# Fitting a minibinder to a bacterial DUF503 protein

The starting design is a 67-residue minibinder whose three helices sit against the strands and loops of its target, a bacterial protein containing DUF503.

Target sequence: MGMVIGFGTISLRLPENNTLKGKRKIIKSILGKMKNTFNVSAAEVDYNDVHRKAEIGFSMVGNETGHINSKMDKLINMVDDSGIAELIDTQIEIMHC

Starting binder: MSEEEREKALNEEFERELEELIKLLRKPFGDVEKKLDRFIKTVKKYTPEAQVEIIKGVLEMAEEFLS

Predicted starting complex, target first:
Amino acid sequence: MGMVIGFGTISLRLPENNTLKGKRKIIKSILGKMKNTFNVSAAEVDYNDVHRKAEIGFSMVGNETGHINSKMDKLINMVDDSGIAELIDTQIEIMHC
Amino acid sequence: MSEEEREKALNEEFERELEELIKLLRKPFGDVEKKLDRFIKTVKKYTPEAQVEIIKGVLEMAEEFLS
């Protein structure tokens, strides 16, 4: 009976980025790392035409709450450690089925 | 397309995806609508675009998990 859903948004600032082309490259890299490392669904959901900001929506599923909490923490740490993207806010929720 | 029309279309897409999620989860877990009420309330705090991407992602990930 163990299906757990994790979801939320990550708000980013890109202080060194000057172009939308540069932003797309950075966000594509972050989305790729999220999907490849953590088996999550993720996409940019706001600020698409703003070169220094991004909002990423994500979701993940697993069989235990502790596992989901751990993946979310690691995902946030990976984004926070990127060096070119500054984490300004996270909103995270977990639902147990 | 006006902002109002775009938001309406996004809300309709969300409702369609939510119905699919309910159908998917009913088979293995029974009636999950009460649990999903909290999910819906929380997700509705996000932008319409985020709501749609979150629900689509949940549906996709849940389909793979249960397959």

The binder's second helix lays L36, F39, T42 and V43 over the patch around target F7 and M95. Its third helix runs from A50, on target V45, to F65, on the target's V61–N63 turn. Binder L25, F29, A62, F65 and L66 surround target M3.

Plausible as they may be, all structures and binding effects here are computed, not measured. Each variant is built from and compared with the parent, the best design so far.

## The second helix and nearby loops

F29→Y with R38→K: good idea or bad idea for binding?

Result: Good idea; predicted affinity rises, and this variant becomes the parent. In the binder's loop, Y29 rests on target M1, whereas phenylalanine meets target M3 and C97. K38 grazes target M95, where arginine has no lasting contact, and binder F39 gains target I5. Either replacement could be responsible.

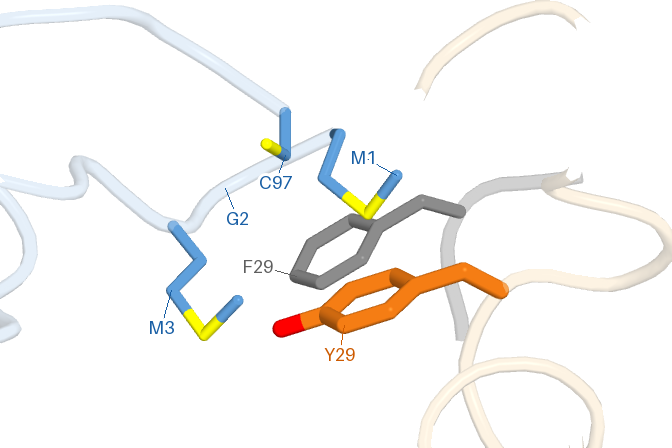
F29→Y near target M1, M3 and C97, with the old side chain gray, the new one orange and target residues blue. Each close-up shows one of several predicted models, with close polar atoms joined by dashes; only those that persist from model to model count as bonds in the text.

Does T42→M with G57→N improve complementarity at the interface?

Result: No, predicted binding worsens greatly. The longer M42 adds target G8, T9 and Q91 but gives up M95. In the third helix, N57 hydrogen-bonds to target S41, which glycine only brushes. The binder shifts, suggesting that the added bulk does not fit the parent's arrangement.

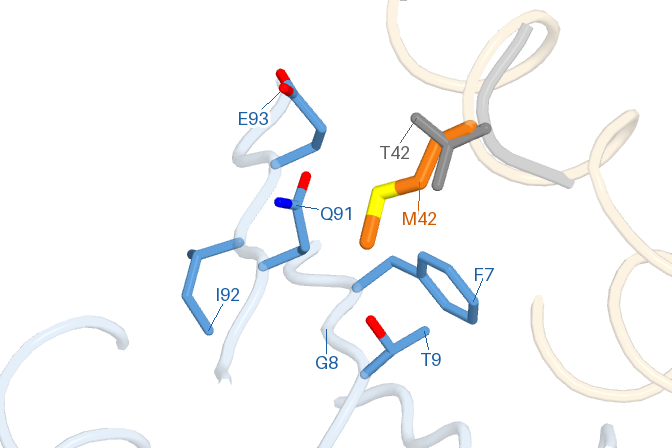
T42→M near target F7, T9 and E93, with the parent laid onto the new pose.

## The third helix and its neighbours

What does A50→N with I54→Y do to binding?

Result: It weakens predicted binding. N50 leaves target V45 for A43 and a hydrogen bond to the E44 backbone. Y54 trades target F7 for S41–A43 and F58, adding hydrogen bonds. The binder moves and its L25 loses target M3, so accommodating the ring may cost more than the new bonds return.

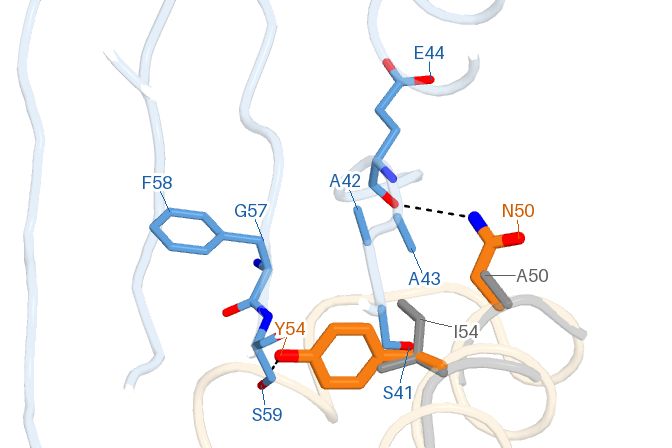
I54→Y and A50→N near target S41–E44 and G57–S59, with the parent laid onto the new pose.

Can Y29→T, I54→L and F65→N together be regarded as beneficial for engaging the target?

Result: No, they are predicted to be highly detrimental. T29 loses target M1, and L54 moves from target F7 to A42, G57 and F58 as the binder shifts. N65 hydrogen-bonds to target N63 but loses G62. Removing two aromatic rings plausibly leaves nonpolar surface uncovered.

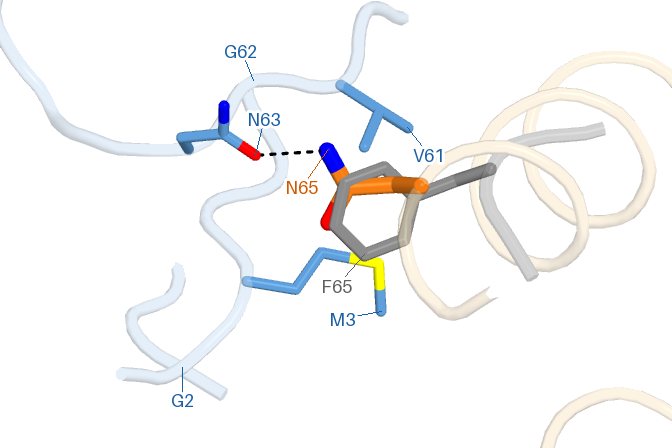
F65→N beside target M3 and V61–N63.

Is L25→F with L36→I and A62→E a gain-of-affinity combination?

Result: No, predicted affinity falls sharply. In the parent, L25 and A62 touch target M3, and L36 touches target C97. The variant cannot be placed reliably, so its contacts are unknown. Extra bulk and a charge beside the target's methionine are possible causes.

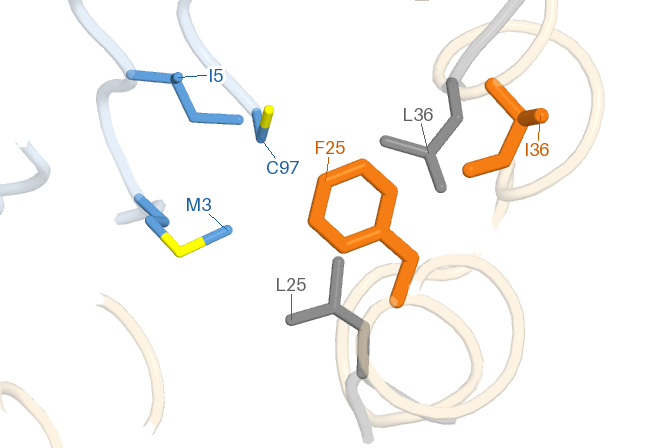
L25→F and L36→I near target M3, I5 and C97.

E53→V with G57→L: good idea or bad idea?

Result: Bad idea; modelled binding drops steeply. V53 keeps target V45 but loses A43. Binder L57 presses against target S41, A42, G57 and F58, while contacts with target M3, I5 and M95 are lost elsewhere. A side chain in place of glycine may wedge the surfaces apart.

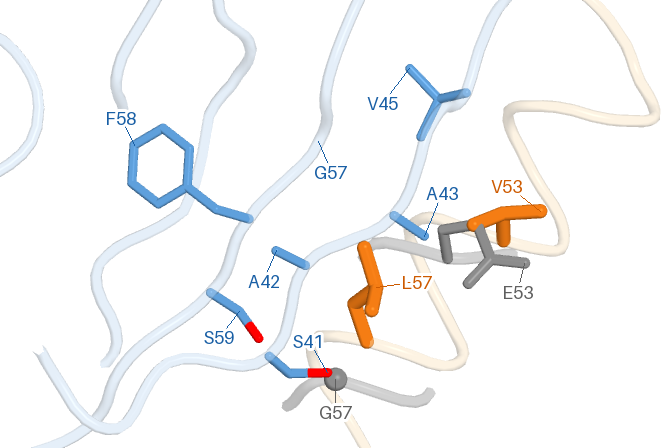
G57→L and E53→V near target S41–A43, V45 and G57–S59.

## Around the target's chain ends

Does I22→L improve the fit to the target?

Result: Yes, predicted binding improves, and the replacement is carried forward. Neither side chain at this first-helix position steadily touches the target, so the effect is probably indirect, perhaps through helix packing. Binder Y29 gains target G2, C97 and a hydrogen bond to the M3 backbone, although binder T42 and V43 lose contacts.

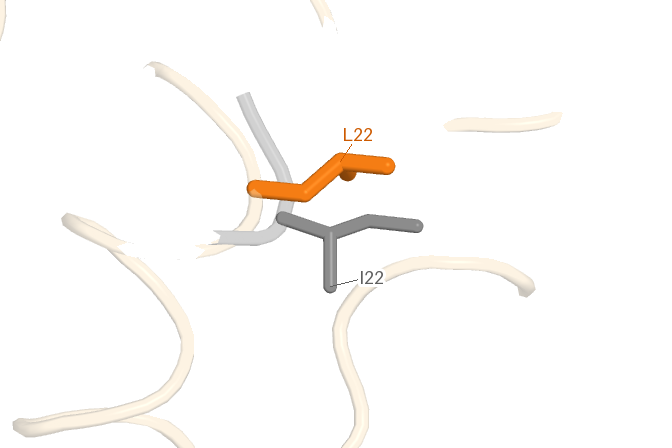
I22→L, with no target residue near enough to draw.

What do G30→P, L36→Y and T47→E do to binding?

Result: They strengthen predicted binding, and all three join the parent. Where L36 meets target M95, Y36 also covers target M3, I5, H96 and C97 and hydrogen-bonds to the M3 backbone. A ring with a polar tip seems suited to bridging the target's chain ends.

In the loop after the second helix, T47 only skims the target, whereas E47 rests on target V45 and pairs with its backbone, despite the like charge of target D46 nearby. P30, like the glycine it replaces, makes no steady contact but may stiffen its own loop. The individual contributions cannot be separated.

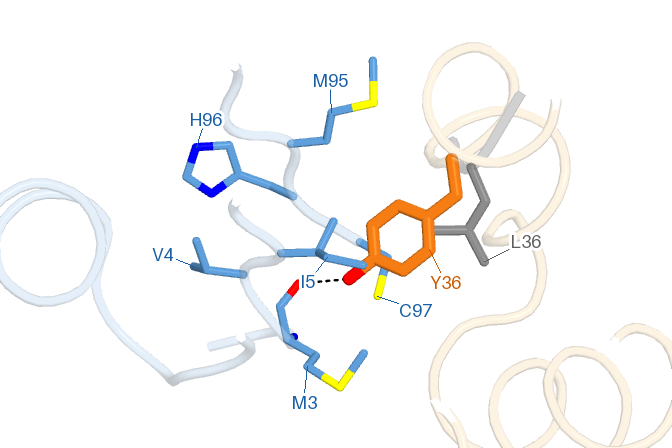
L36→Y among target M3–I5 and M95–C97.

Can M61→L be regarded as beneficial?

Result: No, it is predicted to be detrimental. In the third helix, L61 keeps most of methionine's partners but exchanges target V40 for S59. Binder Y36 also loses its hold on target M3. Flexible, unbranched methionine may follow this surface better.

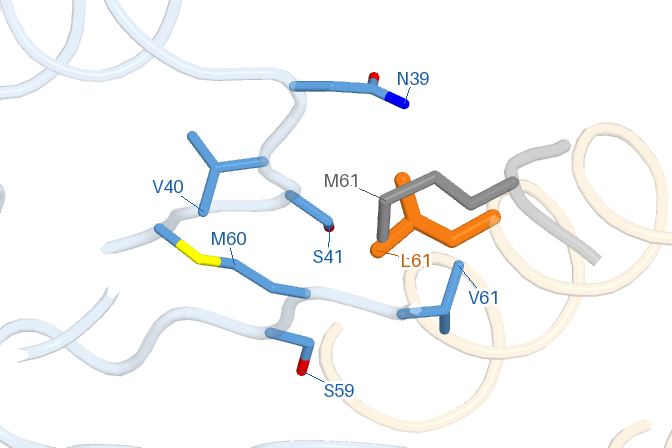
M61→L against target N39–S41 and S59–V61.

Do L25→A, V32→L and F65→L bring a gain in affinity?

Result: No, they greatly reduce predicted affinity. The shortened A25 hardly reaches target M3, L32 loses valine's contact with target C97, and L65 loses target G2. Binder Y36 also loses its hydrogen bond. Together these changes appear to loosen the packing around the target's chain ends.

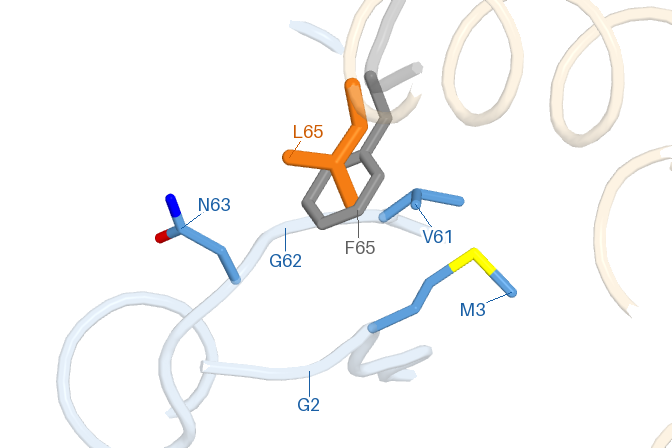
F65→L beside target G2, M3 and V61–N63.

L25→A alone: good idea or bad idea?

Result: Bad idea; predicted binding drops sharply. Leucine lies against target M3, which alanine merely grazes. Binder V32 loses target C97, and binder Y36 again loses its hydrogen bond, suggesting that L25 supports the whole cluster. Since this replacement is so damaging alone, the previous variant says little about its two companions.

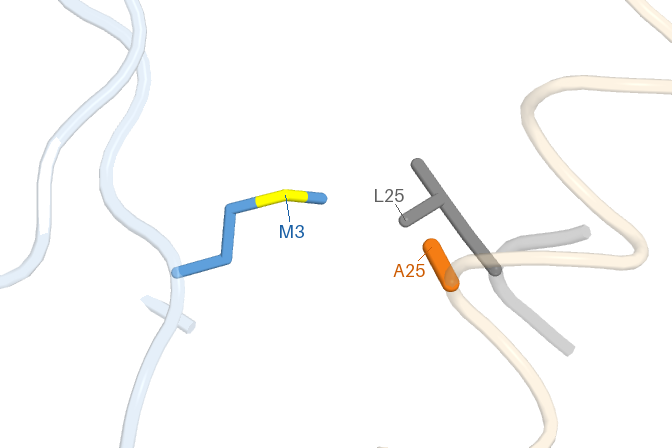
L25→A beside target M3.

## The strands and their flanking loops

Does I54→V improve complementarity?

Result: No, computed binding worsens. The binder's backbone still hydrogen-bonds to target S41, but valine, one carbon smaller, no longer reaches target A42 and A43. Binder E47 also stops packing against target V45. Isoleucine's extra reach appears useful.

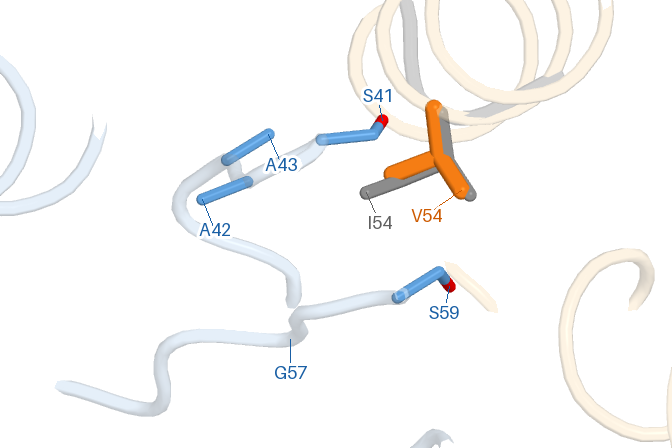
I54→V near target S41–A43, G57 and S59.

What do K35→N, F39→Y and E47→V do to binding?

Result: They severely weaken predicted binding. In the parent, K35 touches target C97, F39 covers target I5 and F7, and E47 pairs with target V45. No dependable arrangement emerges for the variant, so contacts cannot identify the cause. Burying a hydroxyl against nonpolar side chains at binder position 39 is one possibility.

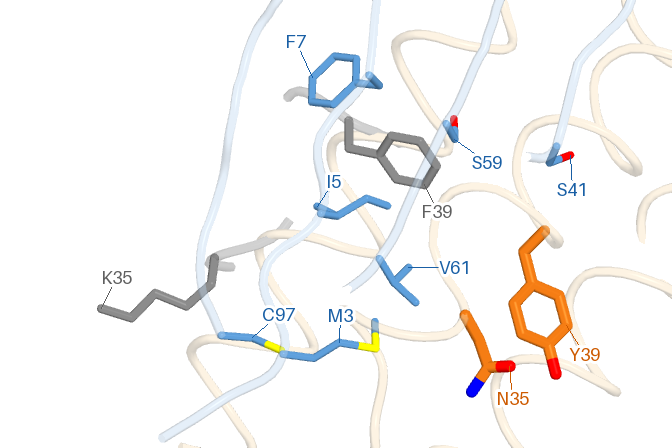
F39→Y and K35→N near target I5, F7 and C97, with the variant laid onto the parent's pose.

Can V32→T with E47→Y be considered beneficial for engagement?

Result: No, the pair is predicted to be very detrimental. Threonine puts a polar group where valine meets target C97, and tyrosine brings a large ring to the loop beside target V45. Either could disturb the fit, but the variant's placement is too uncertain to tell.

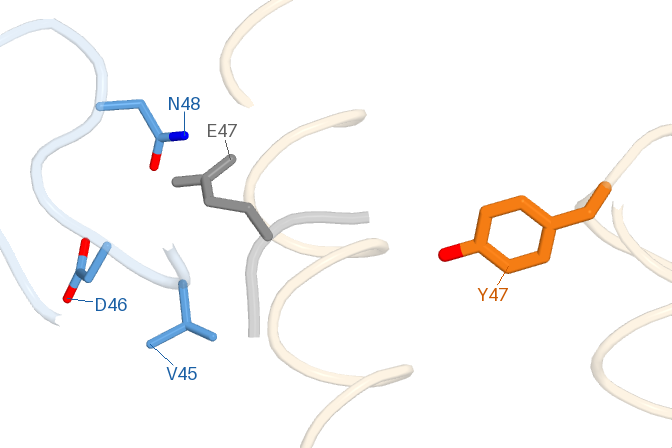
E47→Y near target V45, D46 and N48, with the variant laid onto the parent's pose.

Is Y46→R with F65→I a gain-of-affinity pair?

Result: No, predicted affinity is much lower. The loop residue R46 leaves target V45 for T9 and a hydrogen bond to the Q91 backbone. I65 touches only target V61, whereas phenylalanine spans target G2, M3, G62 and N63. Binder Y36 also loses target M3 and I5, suggesting a disturbance that spreads.

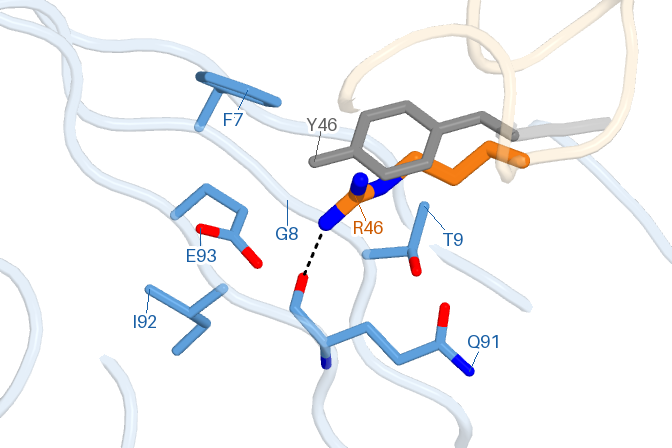
Y46→R near target T9 and Q91, with the parent laid onto the new pose.

F65→W: good idea or bad idea for binding?

Result: Bad idea; modelled binding falls a long way. Tryptophan keeps target M3, G62 and N63 but loses G2. Binder A62 comes off target M3, and binder V32 off target C97. The larger ring may crowd this corner, so being aromatic seems insufficient.

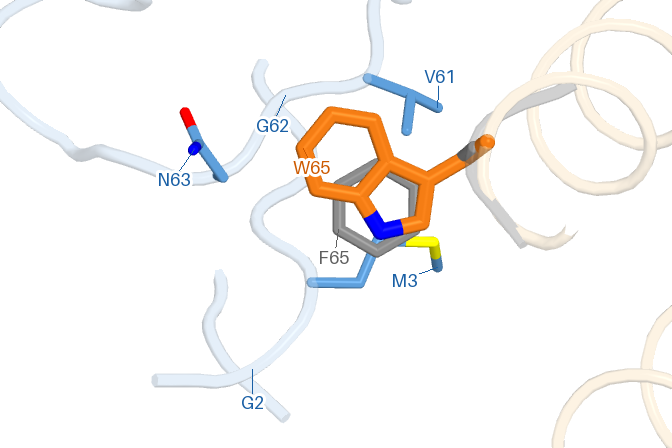
F65→W beside target G2, M3 and V61–N63.

## The whole interface

The best design carries I22→L, F29→Y, G30→P, L36→Y, R38→K and T47→E. It is predicted to bind far better than the start, and its interface is modelled with confidence.

Final binder: MSEEEREKALNEEFERELEELLKLLRKPYPDVEKKYDKFIKTVKKYEPEAQVEIIKGVLEMAEEFLS

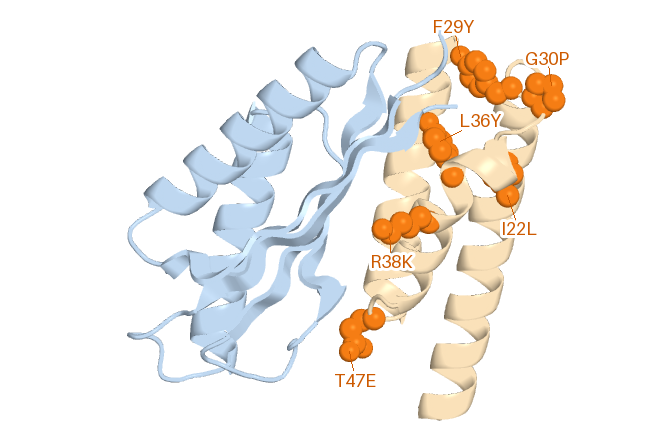
The final complex, with the target pale blue, the binder pale orange and side chains that differ from the start as orange spheres.

The predictions favor a close, largely nonpolar fit around target M3 and the neighbouring chain ends. On the binder, that means leucine at 25, phenylalanine at 65 and probably tyrosine at 36, which offers both a ring and a hydrogen bond. Leucine at 22 appears to help without touching the target.

Along the strands, the favored binder has F39 over target I5 and F7, I54 reaching target A42 and A43, and flexible M61 beside target V40. Its E47 backbone pairs with target V45. Salt bridges join binder K38 to target E93 and binder E53 to target K35, though their worth is not isolated.

The predictions argue against shrinking binder positions 25 or 54, branching 61 or enlarging 65. Less certainly, because the evidence comes from combined replacements, they favor keeping glycine at 57. Above all, they discourage new local contacts that come at the expense of the packing around target M3.